# Mutations in a minibinder against a DUF1311 domain-containing protein

The target was a DUF1311 domain-containing protein from Pseudomonadota.

Target sequence: MNARDSTCRNIVVTAELVQCLNQALKASDTKLNQTYAQVKSLLSPEDRRALTHAQQLWIQYRDANCKAEYNLYGGGSGGPPTHLACLEAETRARDASLKRSFGWLQEKAGS

Starting binder sequence: DDDDADWMLYQLESFERLYQMRLDGLKRRLRRVSSGSDEGRDIRAQIKNFESFIAEVREEIRQQ

Co-folded model of the target and the binder:
């Protein structure tokens, strides 16, 4: 469920929805950056560079995917909130993916 | 470290481009709507939002 259907679901004025969705995107981005930093701290320098490359590719995927989705929905006056909602949802999905793929590293670090 | 800084800058520059693209589209649409309409007022409010988002991200870029 994206922020448009949860945190921001009762907002009917589009400019207010844009503000709410941008705030949700920033929150998801902060969480993703925290997860990414935690995972990198447990990796060798070589493995960190590989993960950094994967994150750069993920940004390209996110941007392309959300543009493709935005274009299908017409791109009219409601386009910006649709685009922000897509970016937010993809960011939350990437956070979950990093935790799924690398969360075991934190368990092995102990304490 | 250098890879962390590079990734953060890459991400911030991506947000700047995305915000600018939305701002440009809103300005184009504004020319097609009545200036006194509800849609026109909403578009101008969205323009102010994206101008603020761009200013914030540009400041973060300068701090890198």
């Amino acid at each position: 469920m994206n922020a448009r259907d949860s945190t921001c679901r009762n907002i009917v004025v589009t400019a207010e929805l844009v503000q709410c969705l941008n705030q949700a995107l920033k929150a998801s981005d902060t969480k993703l950056n925290q997860t990414y930093a935690q995972v990198k701290s447990l990796l060798s320098p070589e493995d960190r560079r590989a993960l950094t490359h994967a994150q750069q590719l993920w940004i390209q995927y996110r941007d392309a995917n959300c543009k493709a989705e935005y274009n299908l929905y017409g791109g009219g006056s409601g386009g910006p909130p649709t685009h922000l909602a897509c970016l937010e949802a993809e960011t939350r999905a990437r956070d979950a993916s990093l935790k799924r793929s690398f969360g075991w590293l934190q368990e092995k670090a102990g304490s | 470290d250098d890879d962390d800084a590079d990734w953060m800058l890459y991400q911030l520059e991506s947000f700047e481009r995305l915000y600018q693209m939305r701002l440009d589209g809103l300005k184009r649409r504004l020319r097609r709507v009545s200036s006194g309409s509800d849609e026109g007022r909403d578009i101008r409010a969205q323009i102010k939002n994206f101008e603020s988002f761009i200013a914030e991200v540009r400041e973060e870029i300068r701090q890198q």

All structures and effects described here were predicted computationally rather than measured.

## Trial 1: D42Q

Binder D42, in helix 2, hydrogen-bonded to the backbone of target A15. Compared with the baseline (the best design so far, initially the starting sequence), D42Q was predicted to reduce affinity greatly. Glutamine lost that bond and only grazed target T14, although these contacts alone did not explain so large a drop.

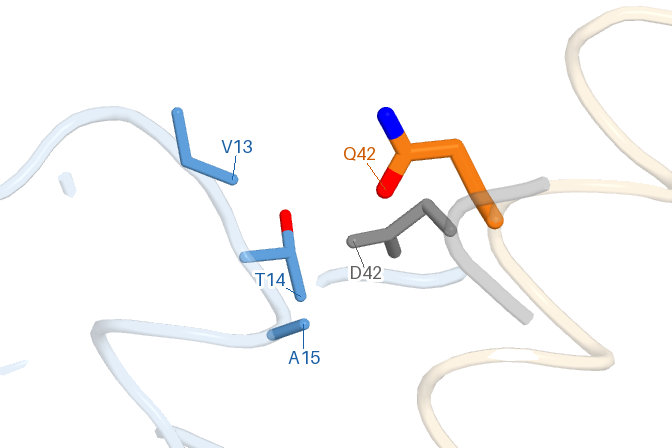
D42Q, with the old side chain in gray, the new one in orange, and target V13, T14 and A15 in blue. Throughout, dashed lines are the polar contacts of just the one model drawn; only those that persist from model to model count as bonds in the text.

## Trial 2: F53L

Binder F53, in helix 2, lay against target V18, Q19 and N22. For the F53L variant, predicted binding strength fell sharply. The complex could not be modelled reliably; leucine may have been too small to replace the ring.

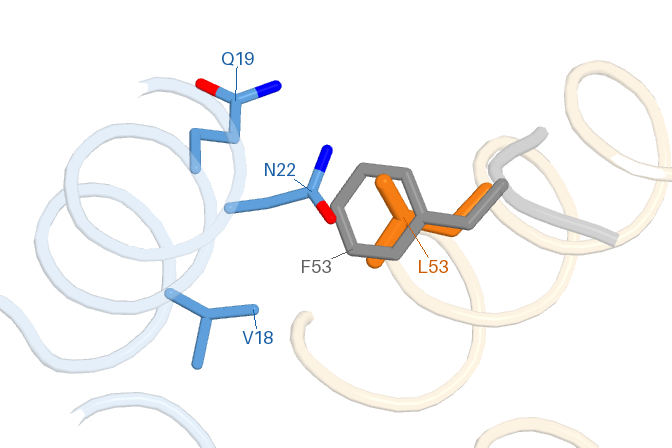
F53L beside target V18, Q19 and N22.

## Trial 3: L26A and Q46F

Binder L26, in helix 1, touched target P80, while binder Q46, in helix 2, met target A15 and V18. In the L26A/Q46F variant, the modelled interaction was greatly weakened. The binder's placement became uncertain, and neither mutation could be blamed individually.

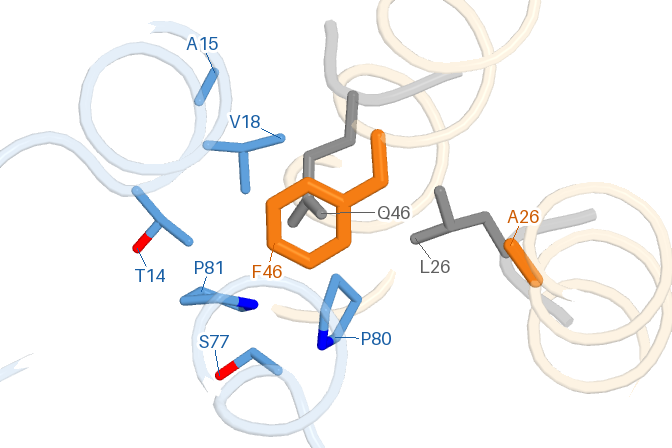
L26A and Q46F with target A15, V18, S77 and P80.

## Trial 4: F50W

Binder F50, in helix 2, rested on target V18 and P80. F50W was predicted to reduce affinity severely. No dependable binding geometry emerged, possibly because the larger indole did not fit this nonpolar patch.

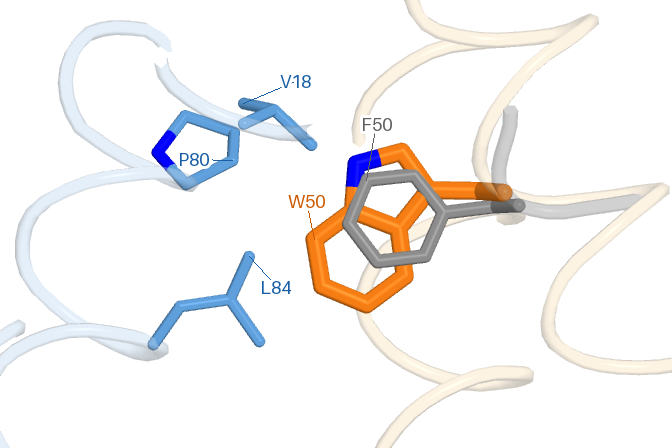
F50W near target V18, P80 and L84.

## Trial 5: D3S

Binder D3, early in helix 1, only brushed target R49 and T52. For the D3S variant, computed binding strength persisted, and the baseline was retained. Serine made marginal contact with target K40 and T52, suggesting a peripheral position.

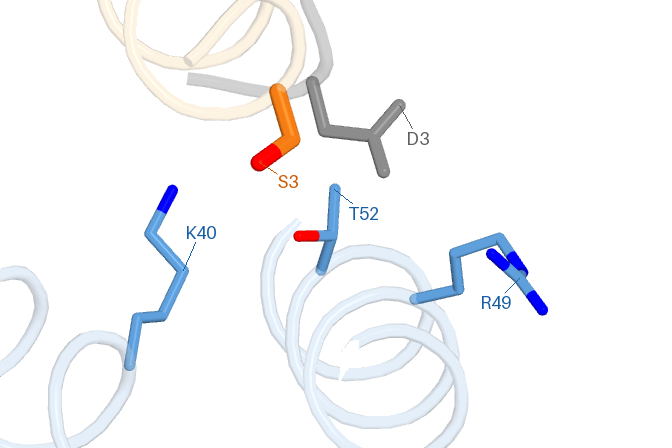
D3S with target K40, R49 and T52.

## Trial 6: Q46S

Q46S shortened the binder side chain that touched target A15 and V18. In this variant, the predicted interaction was weakened. Serine scarcely reached target T14, A15 and V18, and binder D42 lost its hydrogen bond to target A15. Reduced packing was a plausible cause.

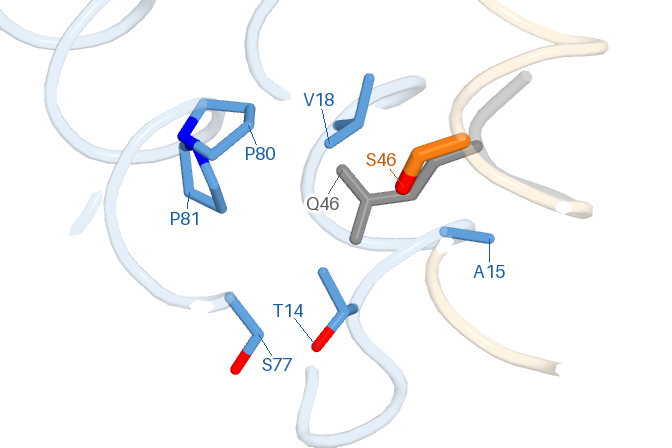
Q46S beside target T14, A15 and V18.

## Trial 7: D42S

D42S replaced the binder aspartate that bonded to the backbone of target A15. It was predicted to preserve affinity, leaving the baseline unchanged. Serine lost the bond and only grazed target T14, against which binder Q46 now packed. The bond therefore seemed dispensable, and the D42Q penalty may have reflected glutamine's greater length.

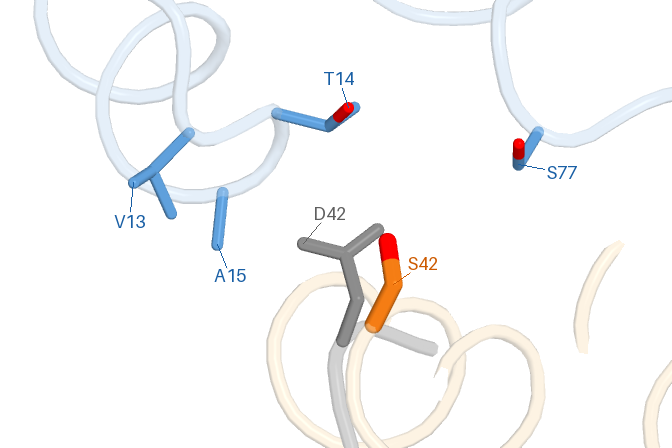
D42S near target V13, T14, A15 and S77.

## Trial 8: S14V

Binder S14, in helix 1, hydrogen-bonded to target R62 and D63. For the S14V variant, predicted binding strength declined. Valine leaned on target I59 instead, and binder L18 lost contact with target H83. The charged target pair probably favored a hydroxyl over a branched hydrocarbon.

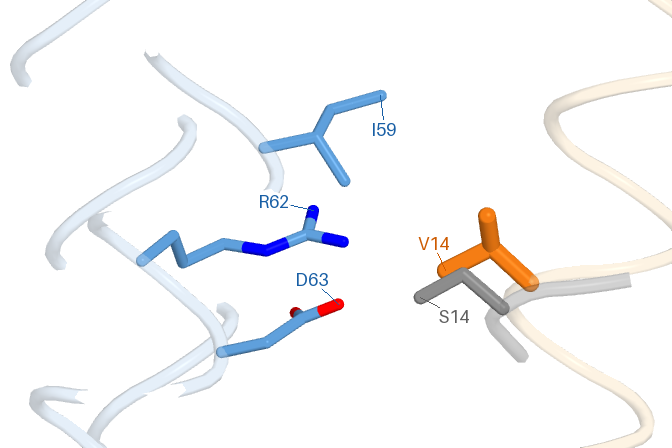
S14V with target I59, R62 and D63.

## Trial 9: W7Q and Q46Y

Binder W7, in helix 1, covered target N33, Y36, Q55 and I59, while binder Q46 met target A15 and V18. In the W7Q/Q46Y variant, the computed interaction was weakened. The new glutamine retained only target Y36 and Q55. Tyrosine added target T14, S77 and P80, bonding to the S77 backbone, but binder R22 and L26 lost contact with that proline. Either lost aromatic packing or crowding by tyrosine could have been responsible.

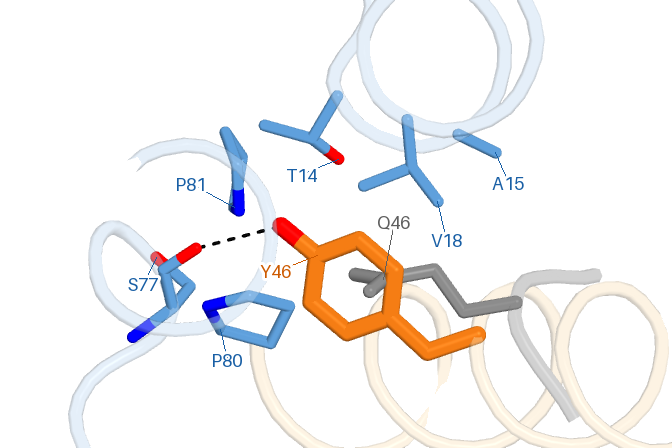
Q46Y among target T14, A15, V18, S77 and P80.

## Trial 10: W7F

W7F reduced the size of the binder ring facing target N33, Y36, Q55 and I59. It was predicted to enhance affinity and entered the baseline. Phenylalanine kept all of those partners except N33. The contacts did not explain the gain, though a compact ring may have settled more easily.

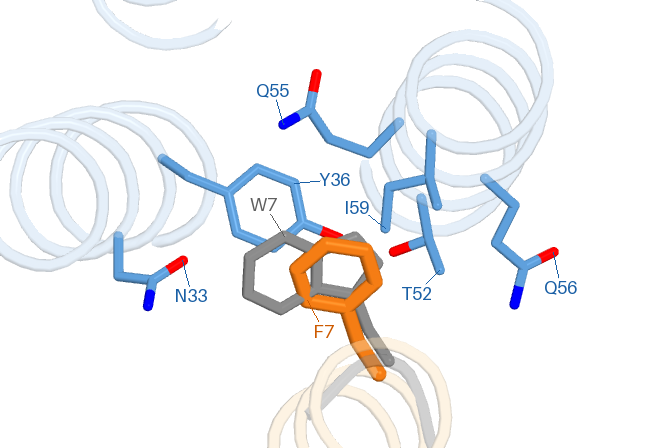
W7F with target N33, Y36, Q55 and I59.

## Trial 11: Y10F and Q46M

In the new baseline, binder Y10, in helix 1, touched target Q56 and I59 and hydrogen-bonded to Q60. Binder Q46 met target A15 and V18 and bonded to the S77 backbone. For the Y10F/Q46M variant, predicted binding strength held steady, and the pair was not adopted. Both hydrogen bonds disappeared, while phenylalanine kept its packing and methionine extended across target T14, S77 and P80. Broader packing may have offset the polar losses.

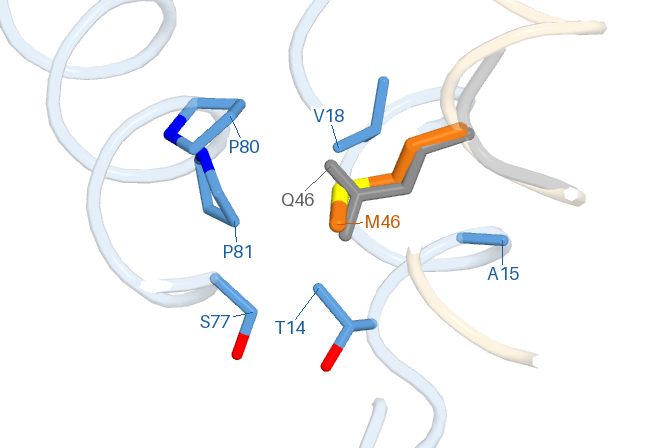
Q46M among target T14, A15, V18, S77 and P80.

## Trial 12: D4Y and L18Y

In helix 1, binder D4 formed a salt bridge with target K40, and binder L18 sat against target D63 and L87. In the D4Y/L18Y variant, the modelled interaction was greatly weakened. The tyrosines instead touched target Y36 and H83, respectively, and binder S14 lost its bond to target R62. The missing charge pair, excess bulk at position 18, or both may have contributed.

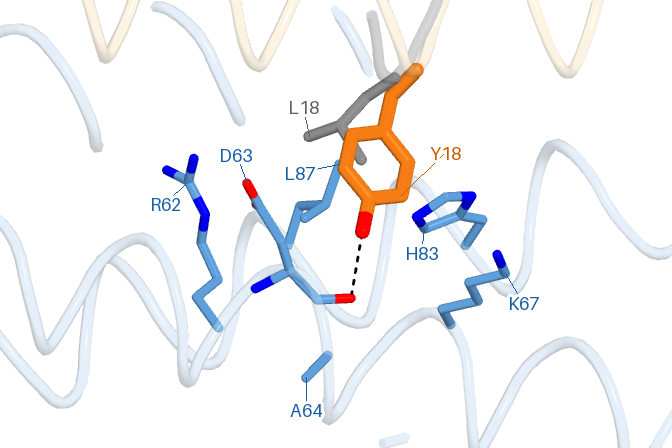
L18Y near target R62, D63, H83 and L87.

## Trial 13: Q11R

Binder Q11, in helix 1, hydrogen-bonded to target D29 and touched I59. Compared with the baseline, Q11R was predicted to enhance affinity and was carried forward alongside W7F. Arginine formed a salt bridge with target D29 and lay along N33 and I59. Charge complementarity was the likely benefit, although binder R29 also gained a hydrogen bond to the backbone of target G75.

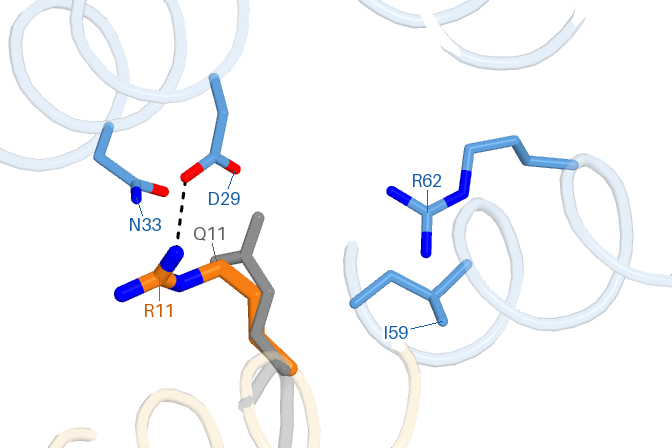
Q11R with target D29, N33, I59 and R62.

## Trial 14: D1L

Binder D1, at the N-terminus, made only glancing contact with target K40. For the D1L variant, computed binding strength persisted, and the baseline stood. Leucine found no stable partner, consistent with a position outside the main interface.

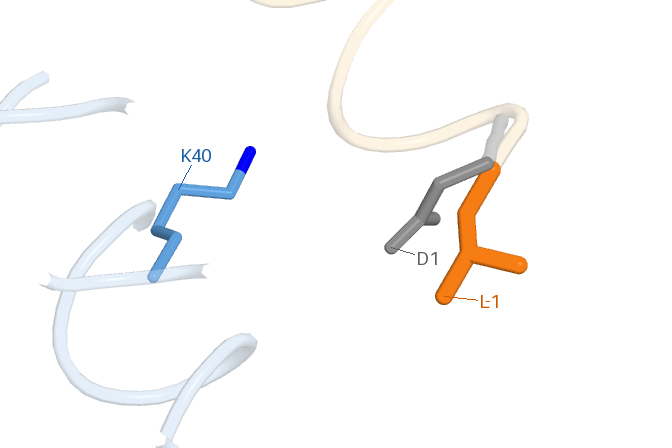
D1L and target K40.

## Trial 15: F7Y and L18D

Binder F7 contacted target Y36, Q55 and I59, while binder L18 contacted target D63, H83 and L87. In the F7Y/L18D variant, the predicted interaction was weakened. Tyrosine added hydrogen bonds to target N33 and Q55. Aspartate still touched target H83 and L87 but placed a negative charge near D63. Repulsion was a plausible cause, although neither mutation was tested alone.

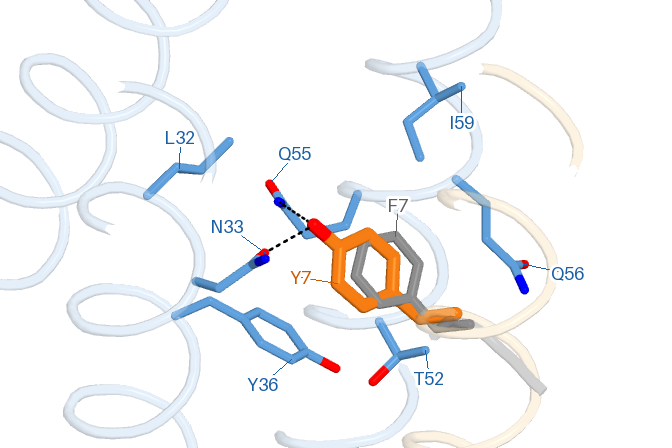
F7Y with target N33, Y36, Q55 and I59.

## Trial 16: Y10F and R22V

In this baseline, binder Y10 rested on target I59. Binder R22, also in helix 1, lay against target Y70, P80 and H83, hydrogen-bonding to the histidine. Y10F/R22V was predicted to enhance affinity, and both mutations joined the baseline. Phenylalanine contacted target Q56, I59 and Q60, while valine kept arginine's packing partners without the hydrogen bond. Binder M21 newly reached target Y70 and H83, perhaps using space vacated by arginine. Because Y10F had previously appeared only with Q46M, neither mutation could be credited separately.

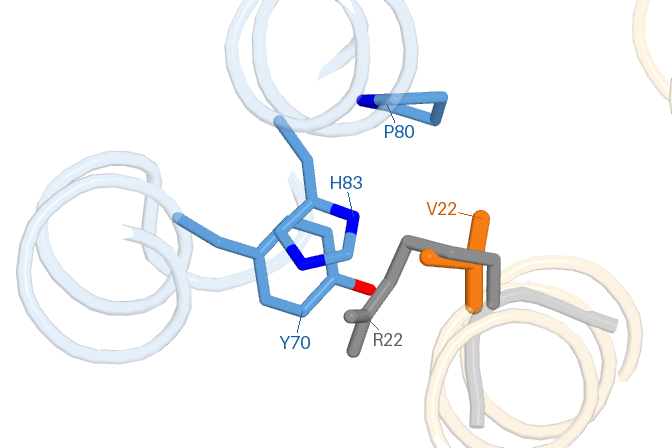
R22V beside target Y70, P80 and H83.

## Trial 17: F53W

F53W enlarged the binder ring lying on target V18, Q19 and N22. For this variant, predicted binding strength was about the same, and the baseline was kept. Tryptophan retained those partners, although binder F50 lost contact with target V18, P80 and L84. Together with F53L, this suggested that the site preferred a broad aromatic face.

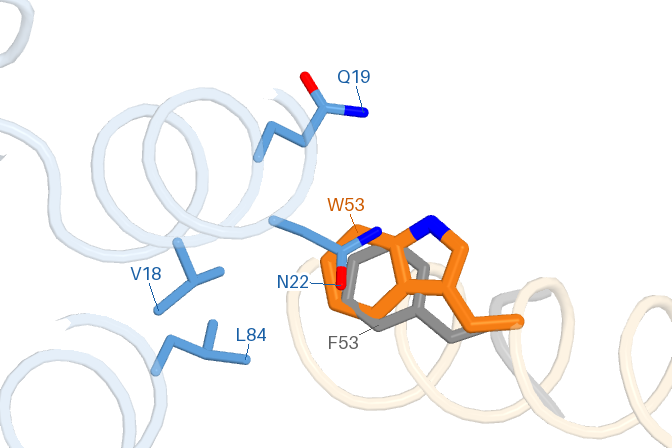
F53W with target V18, Q19, N22 and L84.

## Final design: W7F, Y10F, Q11R and R22V

The best design was the one from trial 16. It was predicted to bind far better than the starting design, with a confidently modelled interface.

Final binder sequence: DDDDADFMLFRLESFERLYQMVLDGLKRRLRRVSSGSDEGRDIRAQIKNFESFIAEVREEIRQQ

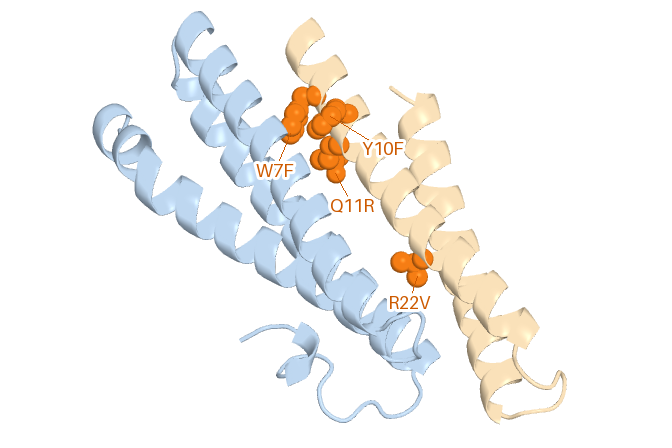
The final complex, with the target in pale blue, the binder in pale orange and the mutated side chains as orange spheres.

## What the predictions favored

Along binder helix 1, the predictions favored phenylalanine at position 7, against target Y36, Q55 and I59, and a positive side chain at 11, opposite target D29. Serine was preferred to valine at 14, where it could bond to target R62 and D63. Binder F10 and V22 were favored as a pair, presenting nonpolar surfaces to target I59 and to target Y70, P80 and H83, respectively. The best design also kept an acid at 4, facing target K40, and leucine at 18, though both were changed only in double mutants.

Along binder helix 2, the predictions favored retaining the packing around target A15, V18 and P80: phenylalanine at 50, an aromatic ring at 53, and more reach than serine offered at 46. Binder positions 1 and 3 tolerated the changes tried, and 42 accepted the short side chains of aspartate or serine.

The predictions argued against tryptophan at binder position 50, leucine at 53 and glutamine at 42. Less directly, they also disfavored aromatic rings at 46, tyrosine or aspartate at 18, tyrosine at 4, glutamine at 7 and alanine at 26. Overall, matching side-chain size and charge to each target patch appeared to matter more than adding hydrogen bonds.